Substitutions in an antibody Fv against a DUF1858 domain-containing protein

The target is a DUF1858 domain-containing protein from Azeevirinae: MAEARIIHTTAEELRAKREELLREHPKLADVDPTEFCCSGCVAHDVAEVYGFEALDAWEALQEIEFLLGGS

The starting Fv, numbered sequentially along each chain, is: VH: QVQLQESGPGLVKPSETLSLTCTVSGGSMNIDYVYWGWIRQPPGKGLEWIGSISASGTAYYNPSLKSRVTISVDTSKNQFSLKMNSMTAADTAVYYCARIYRLIKPTRPPRISLTLRYWGQGTLVTVSS VL: QSALTQPPSVSGAPGQRVAISCTGSSAYINPRTSVHWYQQLPRTAPKLLIYGNDLRASGVPDRFSGSQSGTSASLVITGLQPEDEADYFCQSNDSRGRVVVFGTGTKVTVL

Folding the sequences together gives this model.
Amino acid sequence: MAEARIIHTTAEELRAKREELLREHPKLADVDPTEFCCSGCVAHDVAEVYGFEALDAWEALQEIEFLLGGS
Amino acid sequence: QVQLQESGPGLVKPSETLSLTCTVSGGSMNIDYVYWGWIRQPPGKGLEWIGSISASGTAYYNPSLKSRVTISVDTSKNQFSLKMNSMTAADTAVYYCARIYRLIKPTRPPRISLTLRYWGQGTLVTVSS
Amino acid sequence: QSALTQPPSVSGAPGQRVAISCTGSSAYINPRTSVHWYQQLPRTAPKLLIYGNDLRASGVPDRFSGSQSGTSASLVITGLQPEDEADYFCQSNDSRGRVVVFGTGTKVTVL
Repeated sequence: MAEARIIHTTAEELRAKREELLREHPKLADVDPTEFCCSGCVAHDVAEVYGFEALDAWEALQEIEFLLGGS
Repeated sequence: QVQLQESGPGLVKPSETLSLTCTVSGGSMNIDYVYWGWIRQPPGKGLEWIGSISASGTAYYNPSLKSRVTISVDTSKNQFSLKMNSMTAADTAVYYCARIYRLIKPTRPPRISLTLRYWGQGTLVTVSS
Repeated sequence: QSALTQPPSVSGAPGQRVAISCTGSSAYINPRTSVHWYQQLPRTAPKLLIYGNDLRASGVPDRFSGSQSGTSASLVITGLQPEDEADYFCQSNDSRGRVVVFGTGTKVTVL
């Protein structure tokens, strides 16, 4: 188990994964979740405008932002 | 990338309890617009939703089955489960687990949809003595 | 009784157009809900085909289209192909997003 290593290496890995996801789905950089009433509303907009693959990437991006901004 | 796999016994005796588990891989279970569902399909027949559960434990059930169904979730194991009491031959079916998206279009009034995007492969459960 | 009714079967020759109706009540097909469609090939799980009444899932050919009007929805397949032979289910929910309802299912046969 590498909890401490995960926290430090995970931040570098998380930023790299974020860059990869945004390279694959560049329009997601323009999505501002604070402009929506809820996460289900943002998710609907992403799925409707960009499709479900983009929604998968959006989920991963939200998890990354939480981990990088949390604690 | 998200994958779901049903596991459990393929044969259940009448009056006994069915217990199935769905293991989720390739994604988090704790997403607040996602529900985890069970659906069944008797051989040669249509699809019947059994119930759904959120990662926080909020559950909804098909009213016709609610009295004998319990769905539970264990996010630490990436699993959710189905228990169905008092099984009869009419309960013989393929049982599927699914990842359900609760999406909200912010119109006035809002438009809410439940979309079953990811399905398990299904497991046949036969009720026979 | 099923909440959403579909014809049991429809058929067409290759290249033809078939349409599948999904008739519900205002409880399940209304402006506060959306109809989705699933394709089920033999011995496989259903696959999302159309969502949000008329949006194609990834990889779904544009010969598939969906629509909704009143308390009914429709799936149309143009240019029918042999691989389109499958069962098709419509699906909706209640207006509060608590329960899922499926249509009765339609077998599409390619002649």

All structures and outcomes here come from computational prediction, and none has been measured.

The heavy Ile104→Thr variant is set against the running best, initially the starting Fv, and its predicted binding is indistinguishable. In CDR-H3, both residues make a backbone-to-backbone hydrogen bond with target Gly40 and pack on target Cys41, which suggests that a smaller, more polar branched side chain suffices. Heavy Arg117 also picks up a salt bridge to target Glu53, but Ile104 stays.

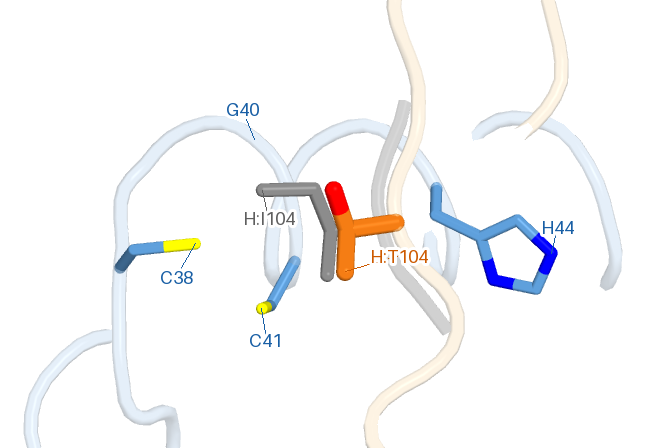
Heavy Ile104→Thr beside target Gly40 and Cys41, with the old side chain gray, the new one orange and target residues blue. Each close-up shows one of several predicted models, with close polar atoms joined by dashes; a bond that most other predictions lack is treated as absent in the text.

At a glance, heavy Tyr33→Lys together with heavy Tyr118→Glu seems to hurt predicted binding. Tyr33, in CDR-H1, lies across target Ser39, Gly40, Ala43 and Leu55 and hydrogen-bonds to target Glu59. Tyr118, in CDR-H3, packs against target Asp56 and hydrogen-bonds to it. The variant cannot be placed reliably. Losing the rings or bringing a carboxylate near Asp56 could be responsible, but the two substitutions cannot be separated.

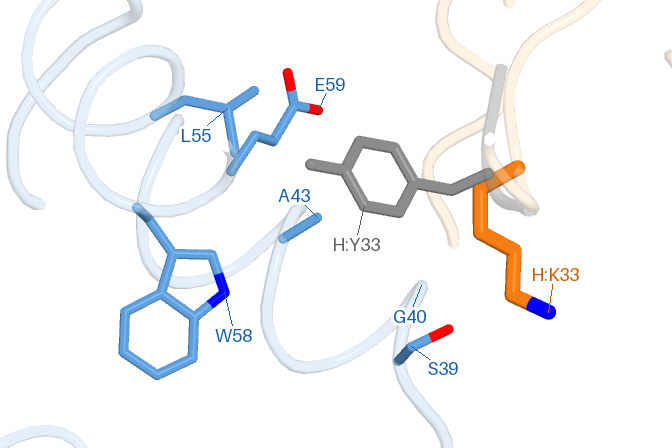
Heavy Tyr33→Lys with target Ser39, Gly40, Ala43, Leu55 and Glu59.

Next to the running best, the heavy Ser28→His variant is predicted to bind about equally well. The CDR-H1 serine only grazes target Glu63, whereas histidine packs against it and forms a hydrogen bond. An exposed bond like this may gain little over bonding to water, and Ser28 is kept.

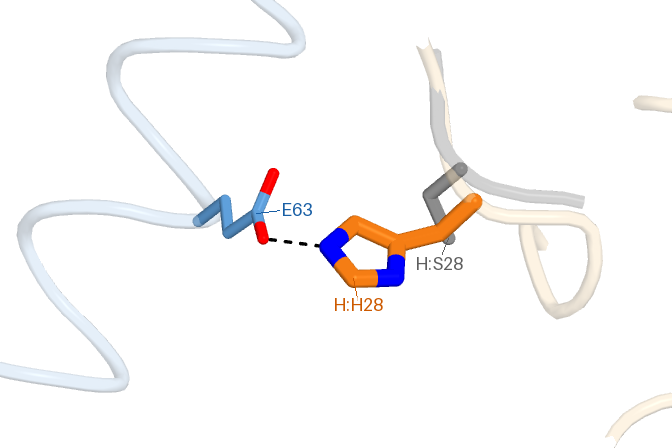
Heavy Ser28→His with target Glu63.

Swapping in heavy Asn30→Thr and heavy Arg111→Lys is expected to leave an equally good binder. These positions, in CDR-H1 and CDR-H3 respectively, make no lasting contact with the target before or after, which fits the result. Neither substitution is carried forward.

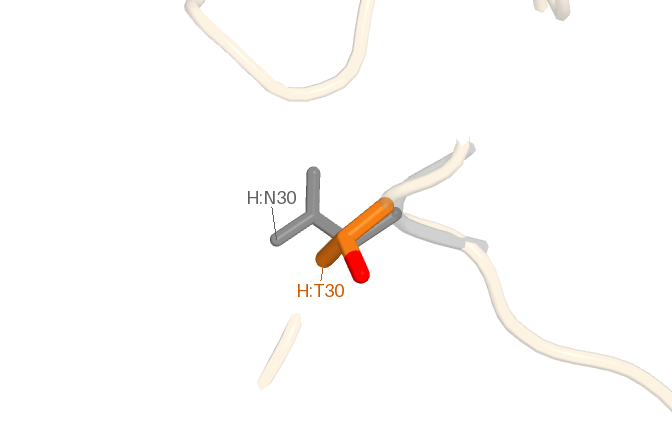
Heavy Asn30→Thr, with no target residue near enough to draw.

Compared with the running best, the binder carrying heavy Tyr101→Asn shows a loss of predicted affinity. This CDR-H3 tyrosine rests on target Phe52 and Leu55 and hydrogen-bonds to target Glu59. With asparagine the binding geometry becomes uncertain, plausibly because a short amide cannot cover that hydrophobic patch.

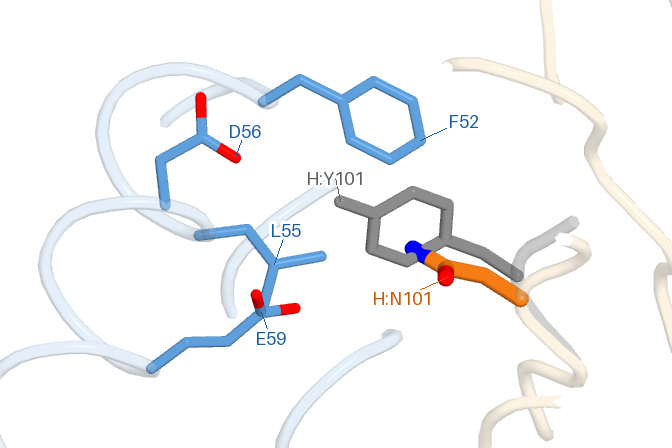
Heavy Tyr101→Asn with target Phe52, Leu55 and Glu59.

In a word, the prediction for heavy Tyr101→Val is worse. Again no dependable arrangement emerges. Valine is hydrophobic, but lacks the ring that meets target Phe52 and Leu55 and the hydroxyl that reaches target Glu59. Taken with asparagine, this suggests that the position needs tyrosine's size and reach, so Tyr101 remains.

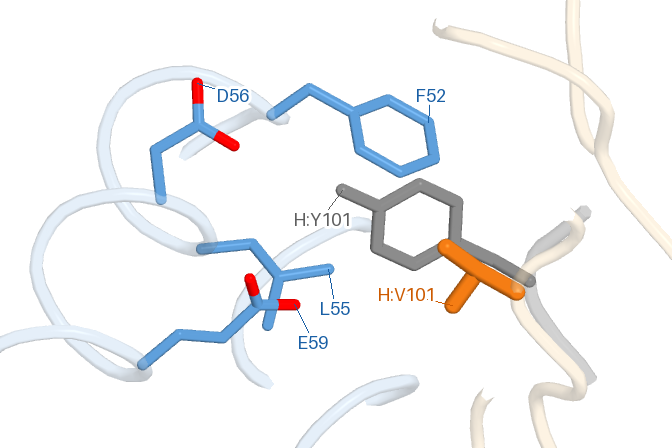
Heavy Tyr101→Val with target Phe52, Leu55 and Glu59.

Set against the running best, the heavy Arg117→Lys variant has much the same modelled binding. The CDR-H3 arginine packs on target Phe52, hydrogen-bonds to its backbone and forms a salt bridge with target Asp56. Lysine keeps only the packing, so the polar contacts apparently add little. Arginine is retained.

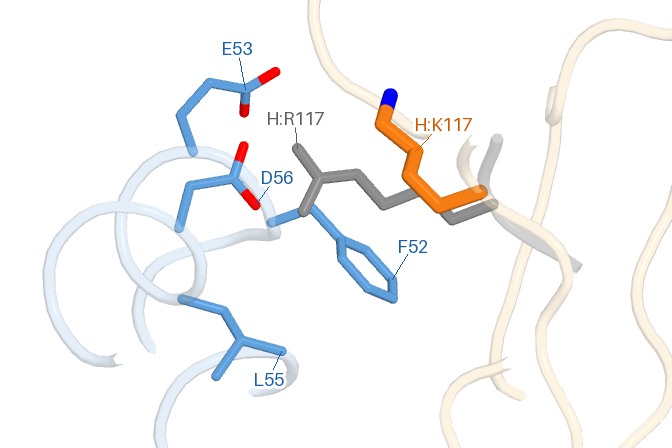
Heavy Arg117→Lys with target Phe52 and Asp56.

A quick look at heavy Ser28→Ala with heavy Leu103→Ile shows weaker predicted binding. Ser28 hardly reaches target Glu63, while Leu103, in CDR-H3, packs on Ala43 and His44 of a target helix. The variant has no trustworthy placement. Leucine's closer involvement makes its replacement the likelier cause, though this pair does not isolate it.

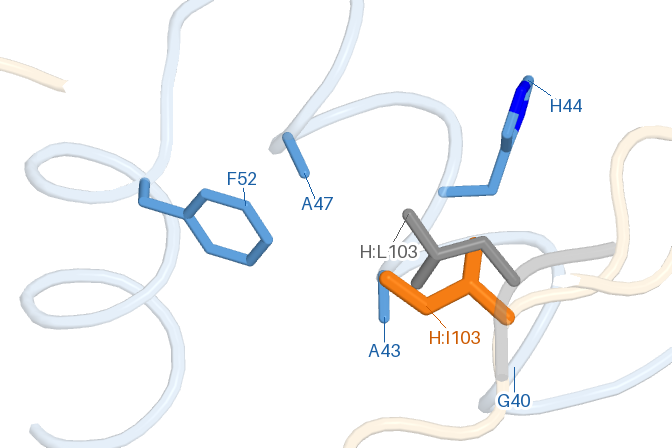
Heavy Leu103→Ile with target Ala43 and His44.

Next to the running best, the heavy Leu103→Val variant is predicted to bind worse. Its position on the target is also unresolved, and here one substitution is enough. Valine and isoleucine both branch next to the backbone, so leucine's more distant fork may be what fits against target Ala43 and His44. Leu103 stays.

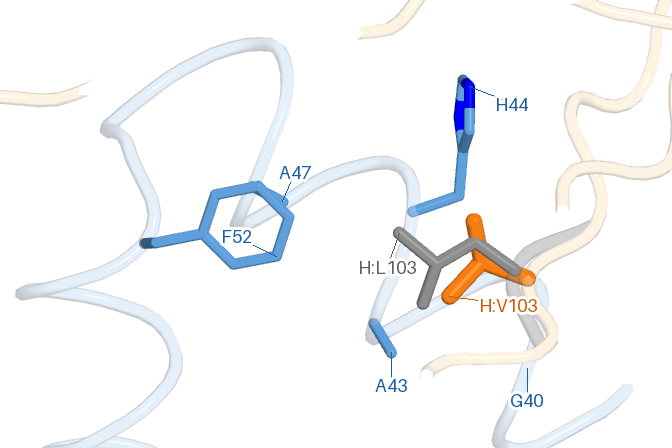
Heavy Leu103→Val with target Ala43 and His44.

Swapping in light Tyr51→Trp is expected to make a much stronger binder. This framework tyrosine packs on target Ala47 and Phe52 and hydrogen-bonds to the Ala47 backbone. Tryptophan gives up that bond but keeps the packing and extends it to target His44 and Glu48, so the broader ring probably covers this helical surface more fully. Nearby, heavy Arg117 switches its salt bridge from target Asp56 to Glu53, and heavy Thr115 stops packing on target Phe52. This variant becomes the running best.

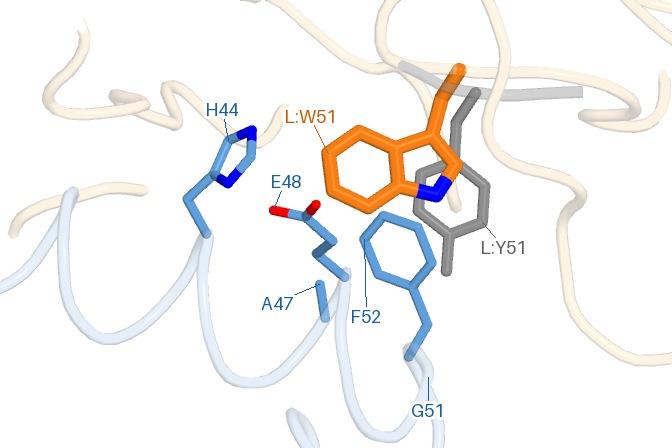
Light Tyr51→Trp with target His44, Ala47, Glu48 and Phe52.

Compared with the new running best, the binder carrying light Trp51→Ser shows a large loss of predicted affinity. Serine is too small to span target His44, Ala47, Glu48 and Phe52, and the complex no longer settles convincingly. The order of tryptophan, tyrosine, then serine suggests that ring area matters here, and Trp51 is kept.

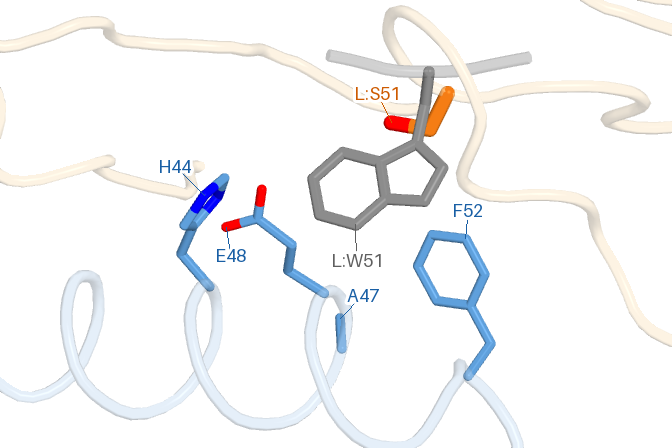
Light Trp51→Ser with target His44, Ala47, Glu48 and Phe52.

Summed up in a word, heavy Tyr33→Trp is neutral for predicted binding. Tryptophan still packs on target Ser39, Ala43, Leu55 and Glu59 and adds target Trp58, but loses the Gly40 contact and the hydrogen bond to Glu59. The gains and losses may simply cancel, and tyrosine stays.

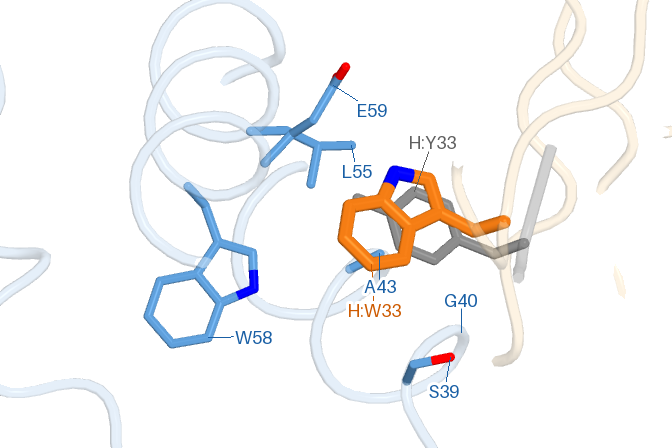
Heavy Tyr33→Trp with target Ser39, Ala43, Leu55, Trp58 and Glu59.

The light Leu55→Val variant is set against the running best, and its computed binding is about the same. Both side chains pack on target Glu48 from CDR-L2, so this contact seems undemanding about shape. Leucine is retained.

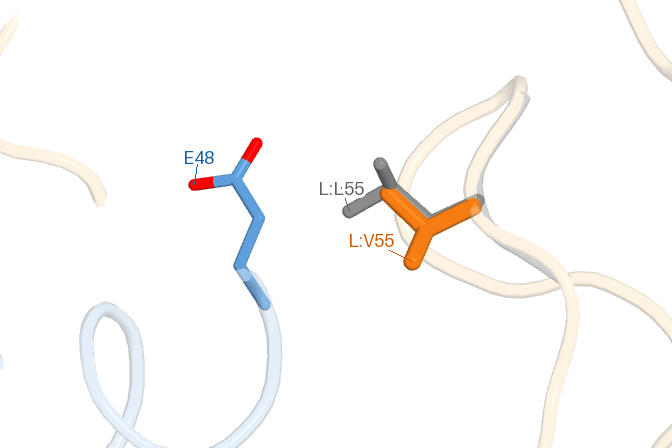
Light Leu55→Val with target Glu48.

On a quick reading, heavy Ile104→Asp seems to hurt predicted binding badly. The backbone hydrogen bond to target Gly40 survives, but the packing on target Cys41 disappears. Since threonine kept that packing and was tolerated, the likely costs are the lost contact and a negative charge brought against an already acidic target. Ile104 remains.

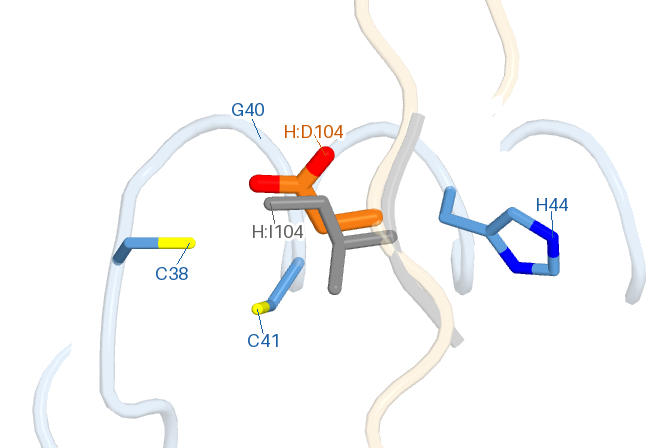
Heavy Ile104→Asp with target Gly40 and Cys41.

Next to the running best, the heavy Arg117→Leu variant is predicted to bind better. Arginine at this stage packs on target Phe52 and pairs with target Glu53. Leucine keeps only the packing, and light Leu48 loses its own contact with Phe52. As with lysine, the salt bridge looks dispensable, and a compact hydrophobic side chain may suit the phenyl ring better than either flexible, charged one. Leu117 joins the running best.

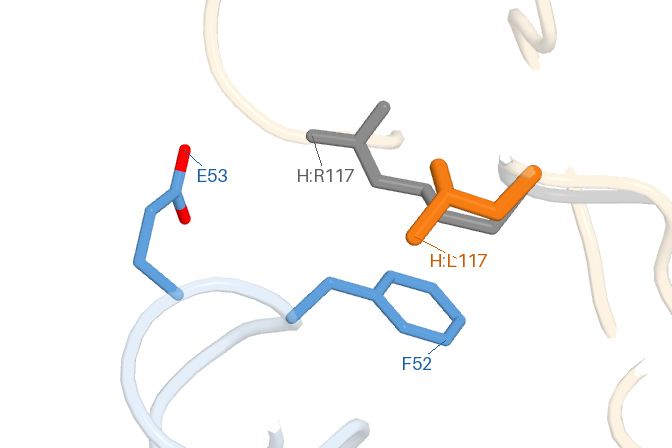
Heavy Arg117→Leu with target Phe52 and Glu53.

Swapping in heavy Thr115→Ile and light Ser58→Asp is expected to give a stronger binder. Heavy position 115, in CDR-H3, only brushes target Phe52 with either residue. In CDR-L2, light Ser58 hydrogen-bonds to target Glu53, while aspartate packs on target Gly51 and Phe52 and hydrogen-bonds to the backbone of Phe52 and Glu53. A carboxylate is well suited to backbone amides near the start of a helix, which may offset the like charge of Glu53. Light Leu48 also regains contact with Phe52 as heavy Leu103 loses it. Both substitutions are carried forward, and neither can be credited alone.

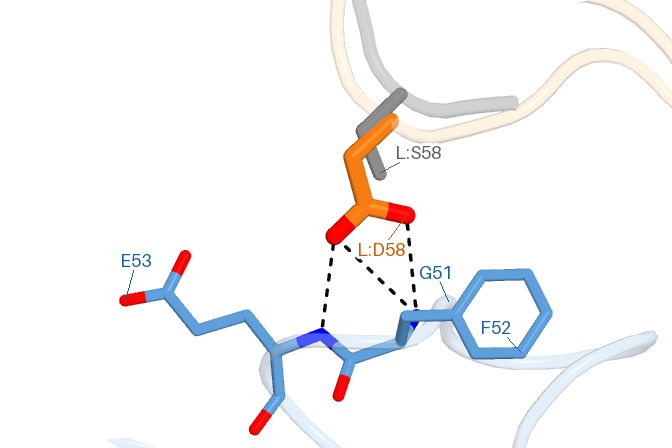
Light Ser58→Asp with target Gly51, Phe52 and Glu53.

The best design overall combines light Tyr51→Trp, light Ser58→Asp, heavy Thr115→Ile and heavy Arg117→Leu. It has a confidently modelled interface and is predicted to bind far better than the starting Fv.

Its sequence is: VH: QVQLQESGPGLVKPSETLSLTCTVSGGSMNIDYVYWGWIRQPPGKGLEWIGSISASGTAYYNPSLKSRVTISVDTSKNQFSLKMNSMTAADTAVYYCARIYRLIKPTRPPRISLILLYWGQGTLVTVSS VL: QSALTQPPSVSGAPGQRVAISCTGSSAYINPRTSVHWYQQLPRTAPKLLIWGNDLRADGVPDRFSGSQSGTSASLVITGLQPEDEADYFCQSNDSRGRVVVFGTGTKVTVL

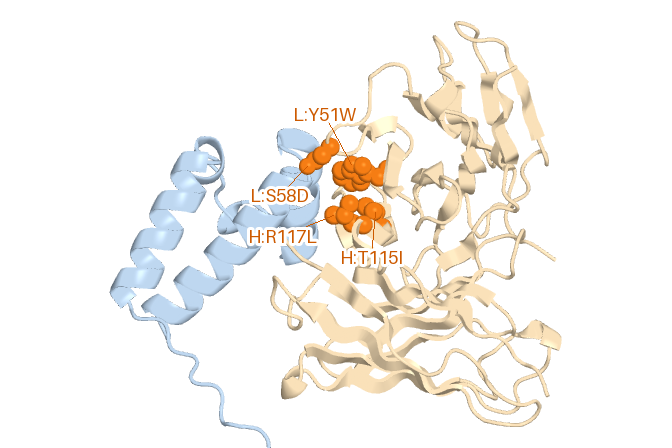
The final complex, with the target pale blue, the binder pale orange and the side chains that differ from the start as orange spheres.

The predictions favor a binder that covers the target's helical face from Gly40 to Leu55 with aromatic and aliphatic side chains. That means a large ring at light 51, best tryptophan among those tried, and leucine at heavy 117, both against target Phe52. Heavy 101 prefers tyrosine on target Leu55, heavy 103 prefers leucine on target Ala43 and His44, and heavy 33 accepts tyrosine or tryptophan. Heavy 104 needs an uncharged side chain that packs on target Cys41 while its backbone bonds to Gly40.

Around this core, the final model keeps salt bridges from heavy Arg99 to target Glu59 and heavy Lys105 to target Glu48, neither tested by substitution, and both heavy Tyr101 and Tyr118 hydrogen-bond to target Asp56. Light Asp58 and heavy Ile115 are favored as a pair. The predictions argue against shrinking light 51 or heavy 101, branching heavy 103 near the backbone, putting aspartate at heavy 104, or replacing heavy Tyr33 and Tyr118 together with charged residues. Acidic as the target is, extra polar contacts at its edge bring no reliable gain, and the largest predicted improvement comes with broader packing.